Side-chain edits in a nanobody designed against a DUF971 protein

Target, a DUF971 domain-containing protein from Colwelliaceae: MKITRFTLAADTATLTLDFIEQKDQEQQYQLSFEYLRVFSPVKSAPAKGKQAQGANPSQVSGWEIPLIAHKKQVLLKKIEAAGKHGYRFIFDDQHQAIYSEAYLLGLCRQQQVLWPEYLNAMKNNKLTREANISITQL

Starting binder, a 118-residue nanobody (VHH): EVQLVESGGGLVQPGGSLTLSCAASGSNFDAYAMAWYRQAPGKKRELVAGIVLVDYAPYMDSVKGRFTISRDNAKNSVYLQMNSLRAEDTAVYYCAAKKVFSKDKIYWGQGTLVTVSS

Co-folded model of the target and the binder:
């Protein structure tokens, strides 16, 4: 299985991925930019948990994906090849990460399970997908 | 709501290899993050490796490069390949499951014993 094309559609905030399987079988998947962003492959924090600053990682120990809010309007700006490691995705919130081909295929195949779980977690934690608004601007 | 059964433990010499398996049943396996923990006698249970998606797999430092976690969602299974085993790897190994993004209950298997002795 190999990725043959990326198509970015900013007006719908979606990425279309074309794959070729064995024997010229083509598959096409569509992922939202938000889904890609909130399931971004992040490096695990060190198990020591003491010190990086800013965020409080101590409640997410080891093998959890962080629950990330406020990304409904995020745009994927650019995809760059990263050699054998896959592709660097660059978002308009200045986030970037390397997505391997296997990881992207996993996101495509599991989105019907993972996306509802994300929405449920947002609801259960009373978080919003809407862009963050500074209270001093209200 | 998910049940976990480990297998593949046993006695092995230092430098040897062993593959642990964990079969899951119950709810939709794809929605769960999976992990291996271990507990040596007199010690706290500690995370060995976790896996949510192919590329999000933390390992404890002492097992990096020697142990590999993997999952097969079609078989509702998670694996731990253990290479270059050492006496300090002797422990009961537990499979664990938790829904992604959840602060909910961790589901545990009953454990499988790994003994590394010369």
């Amino acid at each position: 299985m190999k990725i043959t094309r990326f198509t970015l559609a900013a007006d719908t905030a979606t990425l279309t991925l074309d794959f070729i399987e064995q024997k010229d079988q083509e598959q096409q998947y569509q992922l939202s930019f938000e889904y890609l962003r909130v399931f971004s492959p992040v490096k695990s924090a060190p198990a020591k948990g003491k010190q990086a600053q800013g965020a409080n990682p101590s409640q997410v120990s080891g093998w959890e994906i962080p629950l990330i809010a406020h990304k409904k309007q995020v745009l994927l700006k650019k995809i760059e090849a990263a050699g054998k490691h896959g592709y660097r995705f660059i978002f308009d919130d200045q986030h970037q990460a390397i997505y391997s081909e296997a990881y992207l295929l996993g996101l495509c195949r599991q989105q019907q399970v993972l996306w509802p779980e994300y929405l449920n977690a947002m609801k259960n934690n009373k978080l919003t997908r809407e862009a963050n608004i500074s209270i001093t601007q209200l | 709501e998910v049940q976990l059964v480990e297998s593949g433990g046993g006695l092995v010499q230092p430098g040897g290899s062993l593959t642990l398996s964990c079969a899951a049943s119950g709810s939709n396996f794809d929605a769960y993050a999976m992990a291996w923990y271990r507990q040596a006698p007199g010690k706290k249970r500690e995370l060995v490796a976790g896996i949510v998606l192919v590329d999000y797999a933390p390992y404890m430092d002492s097992v990096k490069g020697r142990f590999t976690i993997s999952r097969d969602n079609a078989k509702n299974s998670v694996y731990l390949q253990m290479n270059s085993l050492r006496a300090e790897d002797t422990a009961v190994y537990y499979c664990a499951a938790k829904k992604v993004f959840s602060k909910d209950k961790i589901y545990w298997g009953q454990g499988t014993l790994v003994t590394v002795s010369s």

The site combined target loops bearing Val42, Trp63, Glu64 and Ile65 with helical surfaces bearing Phe39, Tyr103, Glu117 and Tyr118. At the start, binder Phe101 lay among largely nonpolar side chains, binder Lys98 and Lys99 paired with the two glutamates, and several binder residues surrounded target Trp63. Numbering runs sequentially along each chain, not by an antibody scheme. All structures and effects on binding were computed, not measured, and may be mistaken.

Round 1 tested p.Pro58Gln in the binder's CDR2 loop, which scored level with the start. Proline had rested against target Gly62 and Trp63, whereas glutamine kept only Gly62, and binder Leu53 picked up target Leu107. Loss and gain may have cancelled. The start remained the running best.

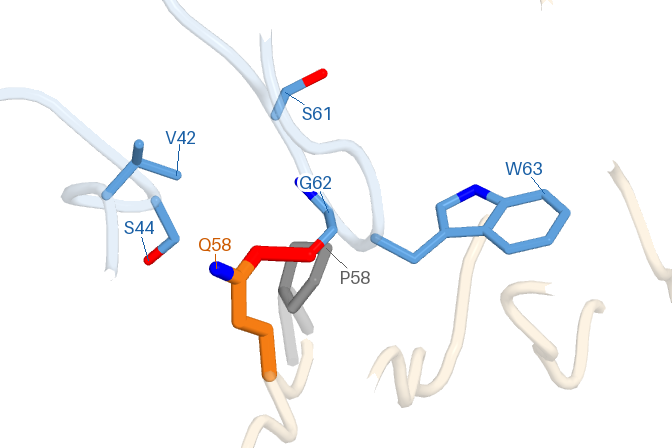
Binder edit p.Pro58Gln near target Gly62 and Trp63, with the old side chain gray, the new one orange and target residues blue. Here and below, any dashes link polar atoms that lie close in one sampled model; the text follows the consensus of the predictions, so the two can differ.

In round 2, p.Val54Ile in CDR2 also scored about the same as the start and was not retained. Valine had only grazed target Ala102, while isoleucine lay against target Gln110 and made a backbone hydrogen bond with it. These added contacts brought no evident benefit.

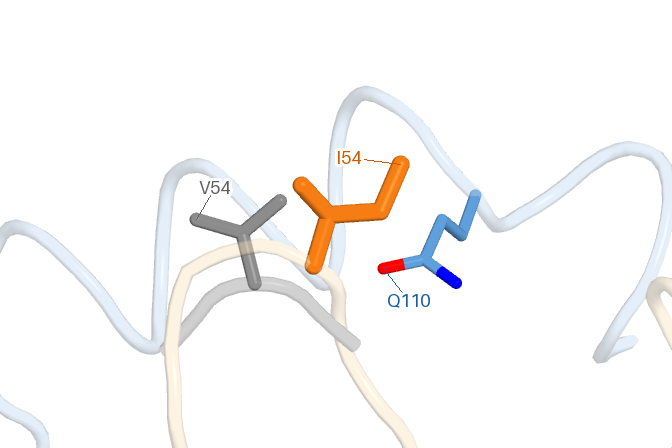
The p.Val54Ile edit beside target Gln110, with the old binder overlaid on the new pose.

Round 3 introduced p.Tyr56Asn in CDR2 and scored above the start. Tyrosine had leaned on target Val42; asparagine met target Pro41 and Tyr103 instead. Binder Leu53, Val54 and Val100 also gained packing against target Leu107, Ala102 and Leu114, respectively, suggesting that the smaller side chain let the binder settle closer to the helices. This variant became the running best.

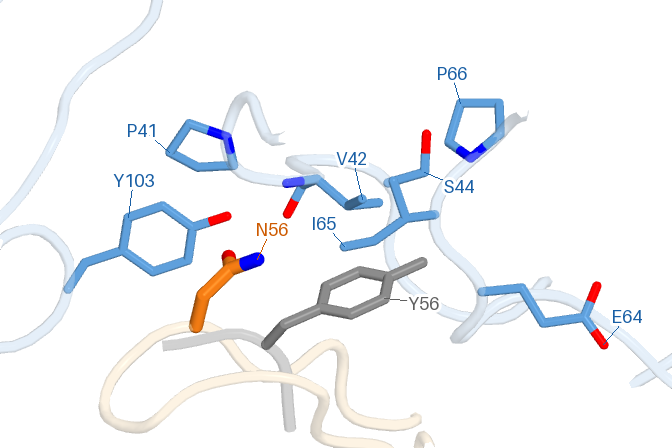
The p.Tyr56Asn edit among target Pro41, Val42 and Tyr103.

Adding p.Ala35Tyr in CDR1 in round 4 gave a design that scored above the running best. Alanine had touched target Trp63, whereas tyrosine reached target Val60, and binder Ala33 and Tyr37 lost their Trp63 contacts, including a hydrogen bond from Tyr37. The large ring may have filled the space beside this loop well enough to outweigh those losses. Tyr35 was carried forward with Asn56.

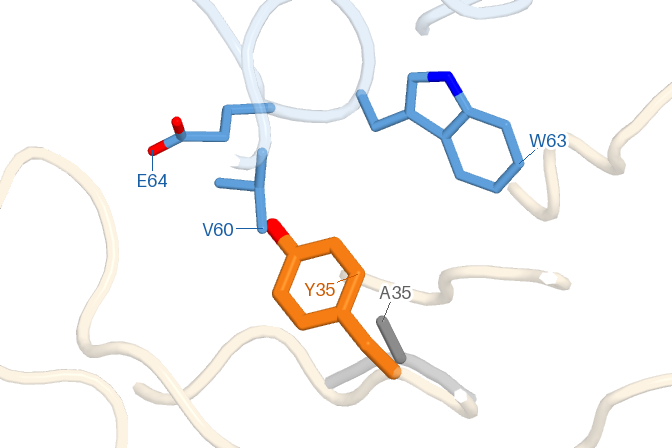
The p.Ala35Tyr edit beside target Val60, Trp63 and Glu64.

Round 5 combined p.Val54Gln and p.Asp55Val in CDR2 and scored far below the running best. Binder Val54 had made only glancing contact with target Ala102 and Gly106, but Asp55 had hydrogen-bonded to target Ser100 and lain against Ala102 and Tyr103. A valine side chain cannot form that bond. However, the variant could not be placed reliably, and the two edits' effects were not separable.

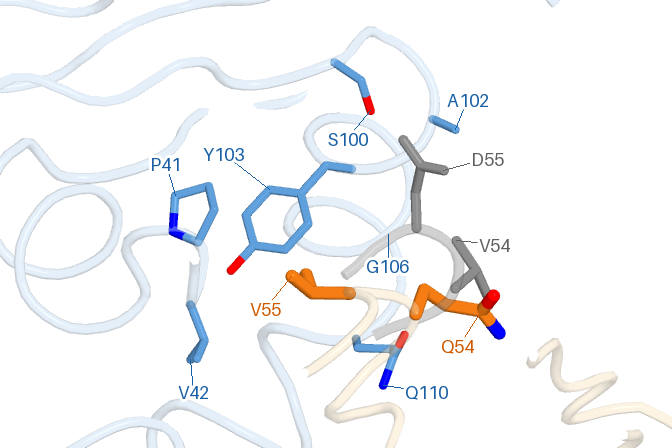
The p.Val54Gln and p.Asp55Val edits overlaid on the earlier pose, near target Ser100, Ala102 and Tyr103.

In round 6, p.Asp55Gly alone scored far below the running best. No dependable pose emerged, but this single edit showed that the aspartate mattered in its own right. Glycine has no side chain to accept a hydrogen bond from target Ser100 or to rest on Tyr103, and it may also have loosened CDR2.

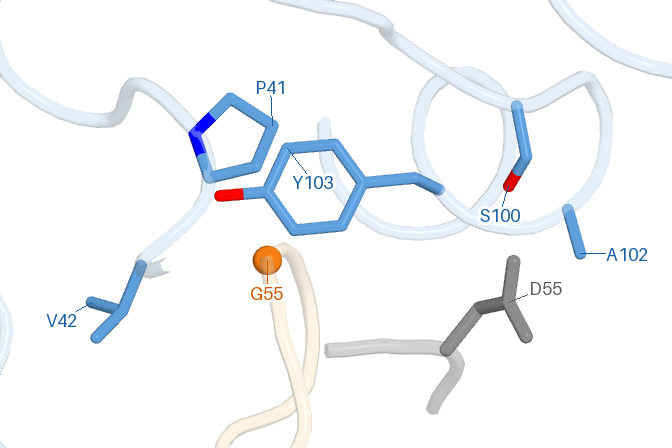
The p.Asp55Gly edit overlaid on the earlier pose, beside target Ser100, Ala102 and Tyr103.

The round 7 pair, p.Ala31Tyr in CDR1 and p.Asn56Met in CDR2, scored below the running best. Binder Tyr31 kept alanine's contact with target Glu117 and added Val113. Methionine touched target Ile65 and Tyr103 but gave up asparagine's packing against Pro41 and Val42 and its hydrogen bond to the Val42 backbone. Binder Asp30 also lost a backbone hydrogen bond with target Gln110, and binder Lys99 its packing against target Glu117. The lost polar bonds plausibly outweighed the new nonpolar contacts, though neither edit was tested alone.

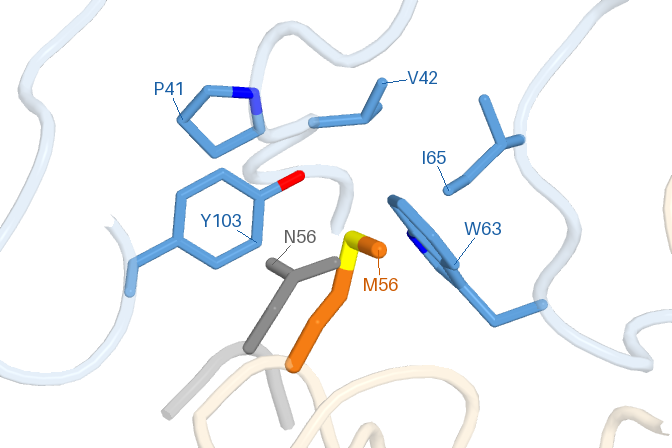
The p.Asn56Met edit among target Pro41, Val42, Ile65 and Tyr103.

Round 8 made the CDR2 edit p.Tyr59Ile, which scored far below the running best. The tyrosine had merely brushed target Ala45 and Trp63, and the variant's placement was uncertain, so contacts did not explain the drop. The ring may have supported the nanobody's own structure.

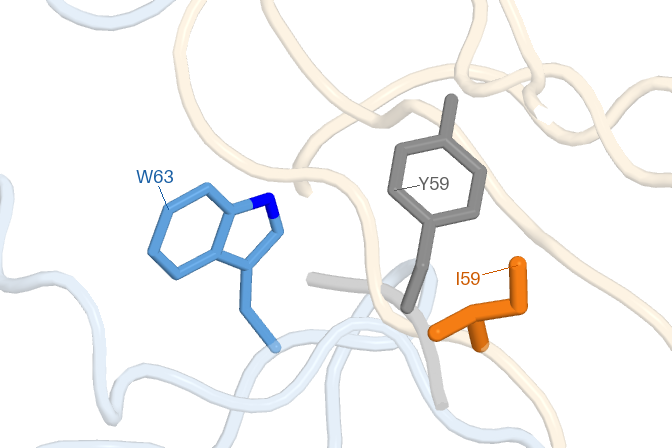
The p.Tyr59Ile edit near target Trp63.

With p.Lys98Asn in CDR3, round 9 scored far below the running best. Lysine had formed a salt bridge with target Glu64, which the shorter, neutral asparagine cannot reproduce. Loss of that charge pair was a likely cause, although there was no trustworthy pose to check.

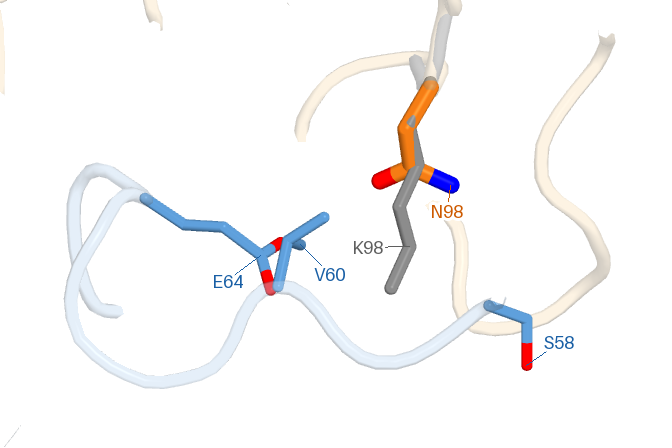
The p.Lys98Asn edit overlaid on the earlier pose, near target Ser58, Val60 and Glu64.

Round 10 joined p.Tyr35Asn to p.Asp55Gln and scored far below the running best. Binder position 35 exchanged its packing against target Val60 for a faint touch on Trp63. Binder Gln55 kept target Tyr103 but lost Ala102 and the hydrogen bond to Ser100. The binder also shifted, parting its Asn56 from target Tyr103 and breaking the bond between its Asp30 and target Gln110. Either edit could have been responsible.

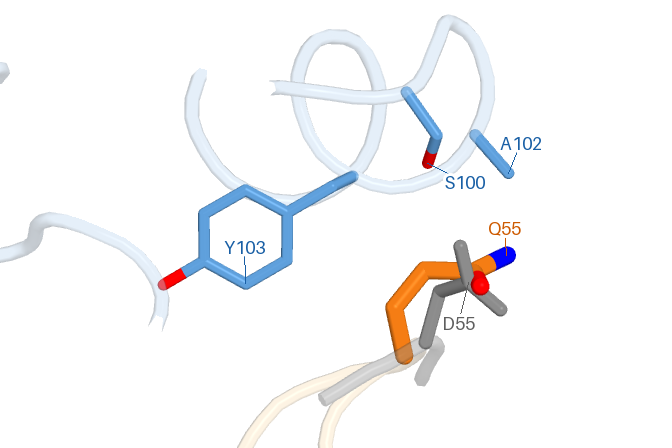
The p.Asp55Gln edit beside target Ser100, Ala102 and Tyr103.

In round 11, the CDR2 edits p.Val52Met and p.Asn56Thr together scored far below the running best. Binder Val52 had sat against target Ile65, and binder Asn56 had bonded to the backbone of target Val42. Methionine may have been too long for the first role, or threonine too short for the second, but the complex was modelled too uncertainly to tell.

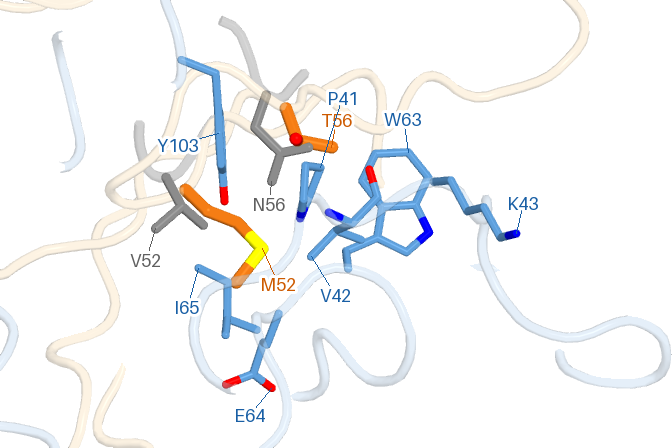
The p.Val52Met and p.Asn56Thr edits overlaid on the earlier pose, near target Val42, Ile65 and Tyr103.

Round 12 tested p.Phe101Tyr in CDR3, and the variant scored far below the running best. Phenylalanine had occupied a pocket lined by target Phe39, Ile65, Pro66, Leu67, Glu117, Tyr118 and Ala121. Tyrosine adds only a hydroxyl, yet it yielded no reliable pose, suggesting that this mostly hydrophobic pocket lacked either room or a bonding partner for that group.

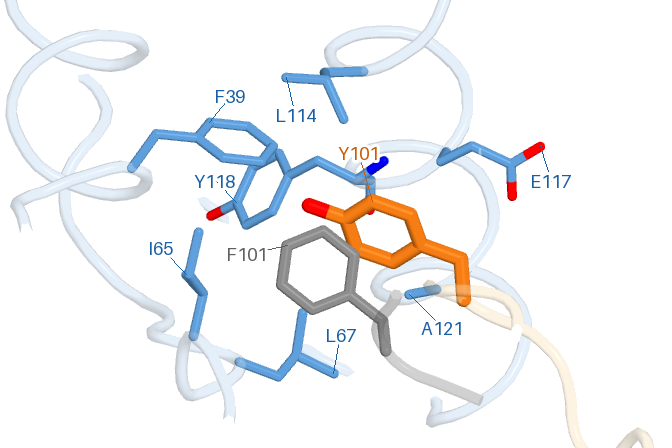
The p.Phe101Tyr edit overlaid on the earlier pose, among target Phe39, Ile65, Leu67 and Tyr118.

The round 13 edit, p.Gly50Lys in CDR2, scored far below the running best. Glycine had been in marginal contact with target Trp63, and lysine scarcely reached Glu64, although binder Tyr35 gained a hydrogen bond to that glutamate. These contacts did not account for the result; a long, charged side chain may have been hard to accommodate there.

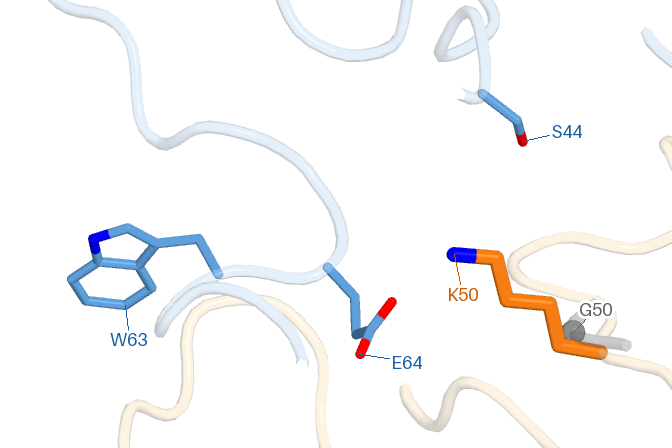
The p.Gly50Lys edit near target Ser44, Trp63 and Glu64.

Round 14 paired p.Tyr35Met with p.Asp55Leu and scored far below the running best. Binder Met35 met target Gly62 and Trp63 in place of Val60, while binder Leu55 kept target Tyr103 without bonding to Ser100. The binder moved, gaining contacts with target Phe39, Ser61 and Trp63 but losing others with Tyr103, Leu107 and Gln110. The outcome was consistent with a need for Asp55, though the edit at position 35 may have contributed.

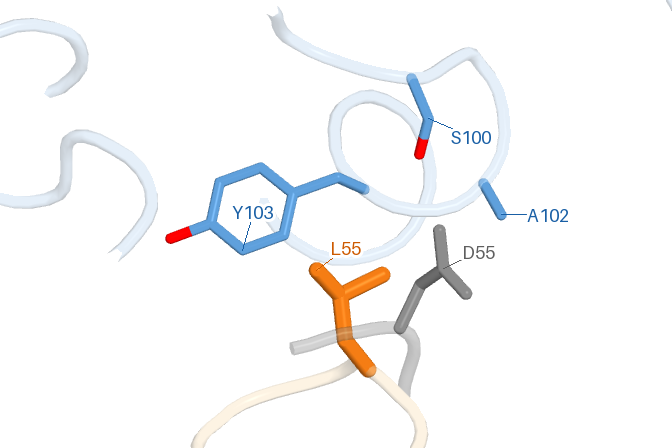
The p.Asp55Leu edit beside target Ser100, Ala102 and Tyr103.

In round 15, p.Asn28Thr in CDR1 and p.Ser102Tyr in CDR3 scored far below the running best. Binder Asn28 had only skimmed target Val113 and Glu117, and binder Ser102 had made no consistent target contact. With no credible pose for the variant, the contacts left this result unexplained.

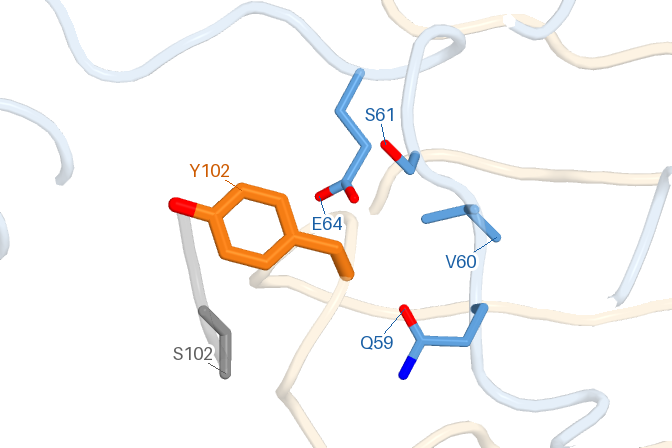
The p.Ser102Tyr edit overlaid on the earlier pose, near target Gln59, Val60, Ser61 and Glu64.

Round 16 combined p.Val54Ile and p.Pro58Gln and scored far above the running best. Where valine had hardly reached the target helix, the larger isoleucine packed against its Tyr103, Gly106 and Leu107. Glutamine kept proline's contact with target Trp63, added Ser44, and hydrogen-bonded to the backbone of Val42 and Ala45, which a proline side chain cannot do. Binder Asn28 gained target Val113, and binder Val52 gained target Trp63 and Glu64, while binder Asp30 and Leu53 gave up some contacts. Both edits were kept. Each had been neutral on the starting design, so the benefit may have depended on their pairing, on the presence of binder Tyr35 and Asn56, or on both.

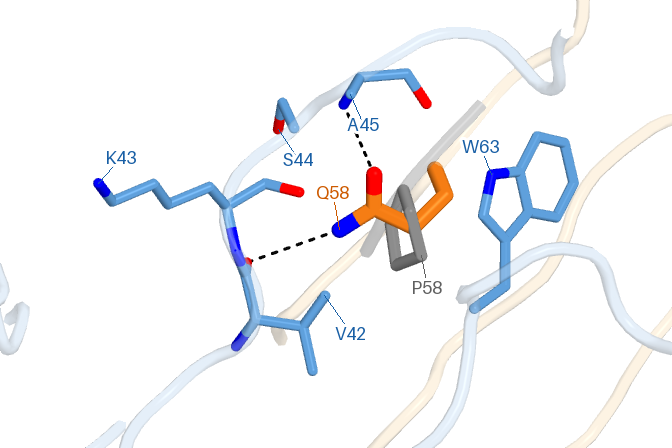
The p.Pro58Gln edit among target Val42, Ser44, Ala45 and Trp63.

In round 17, p.Asp55Met with p.Phe101Val scored far below the new running best. Methionine touched target Leu105 instead of Ser100 and Tyr103. Valine still met target Phe39, Ile65 and Tyr118 but no longer reached Pro66, Leu67, Glu117 or Ala121. A lost hydrogen bond and an underfilled pocket were both plausible causes, and neither edit was retained.

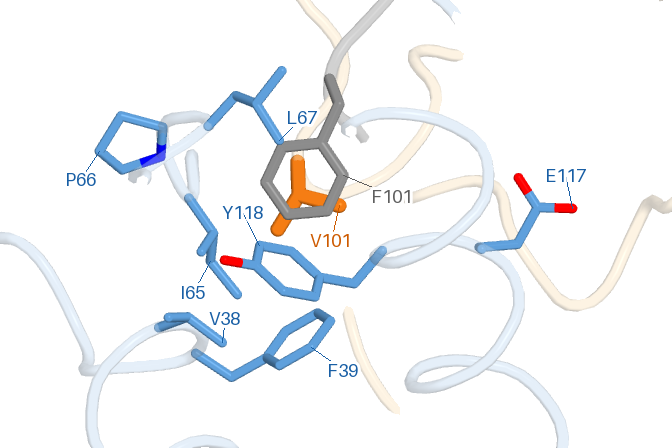
The p.Phe101Val edit among target Phe39, Ile65, Leu67 and Tyr118.

The best design overall came from round 16. It carried p.Ala35Tyr, p.Val54Ile, p.Tyr56Asn and p.Pro58Gln, scored far above the start and had a confidently predicted interface.

Its sequence: EVQLVESGGGLVQPGGSLTLSCAASGSNFDAYAMYWYRQAPGKKRELVAGIVLIDNAQYMDSVKGRFTISRDNAKNSVYLQMNSLRAEDTAVYYCAAKKVFSKDKIYWGQGTLVTVSS

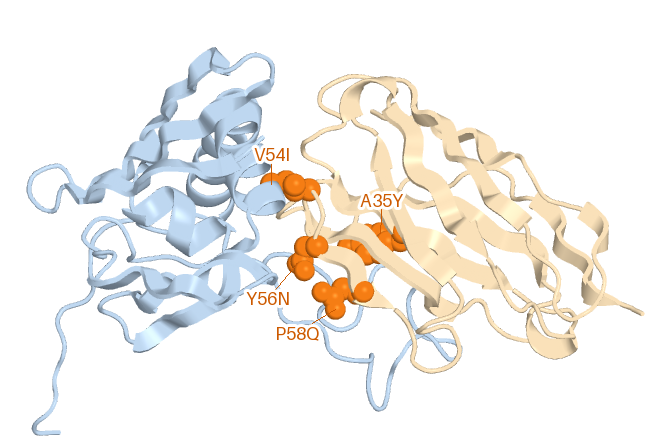
The whole final complex, with the target pale blue, the binder pale orange and side chains that differ from the start as orange spheres.

Taken together, the predictions favored a binder with phenylalanine at 101 to fill the target's hydrophobic pocket, aspartate at 55 to bond with target Ser100, and lysine at 98 to pair with target Glu64. They also favored tyrosine at binder position 35 against target Val60 and Trp63, and asparagine at 56, whose compact amide could bond to the backbone of target Val42. On that background, they preferred isoleucine at 54 against the target helix together with glutamine at 58 along the target loop's backbone. They disfavored every tested design lacking binder Asp55, as well as a hydroxyl on the ring at 101, a short neutral residue at 98, lysine in place of Gly50 and isoleucine in place of Tyr59. Those last two positions hardly touched the target, so sparse contact was a poor guide to which binder residues could be changed freely.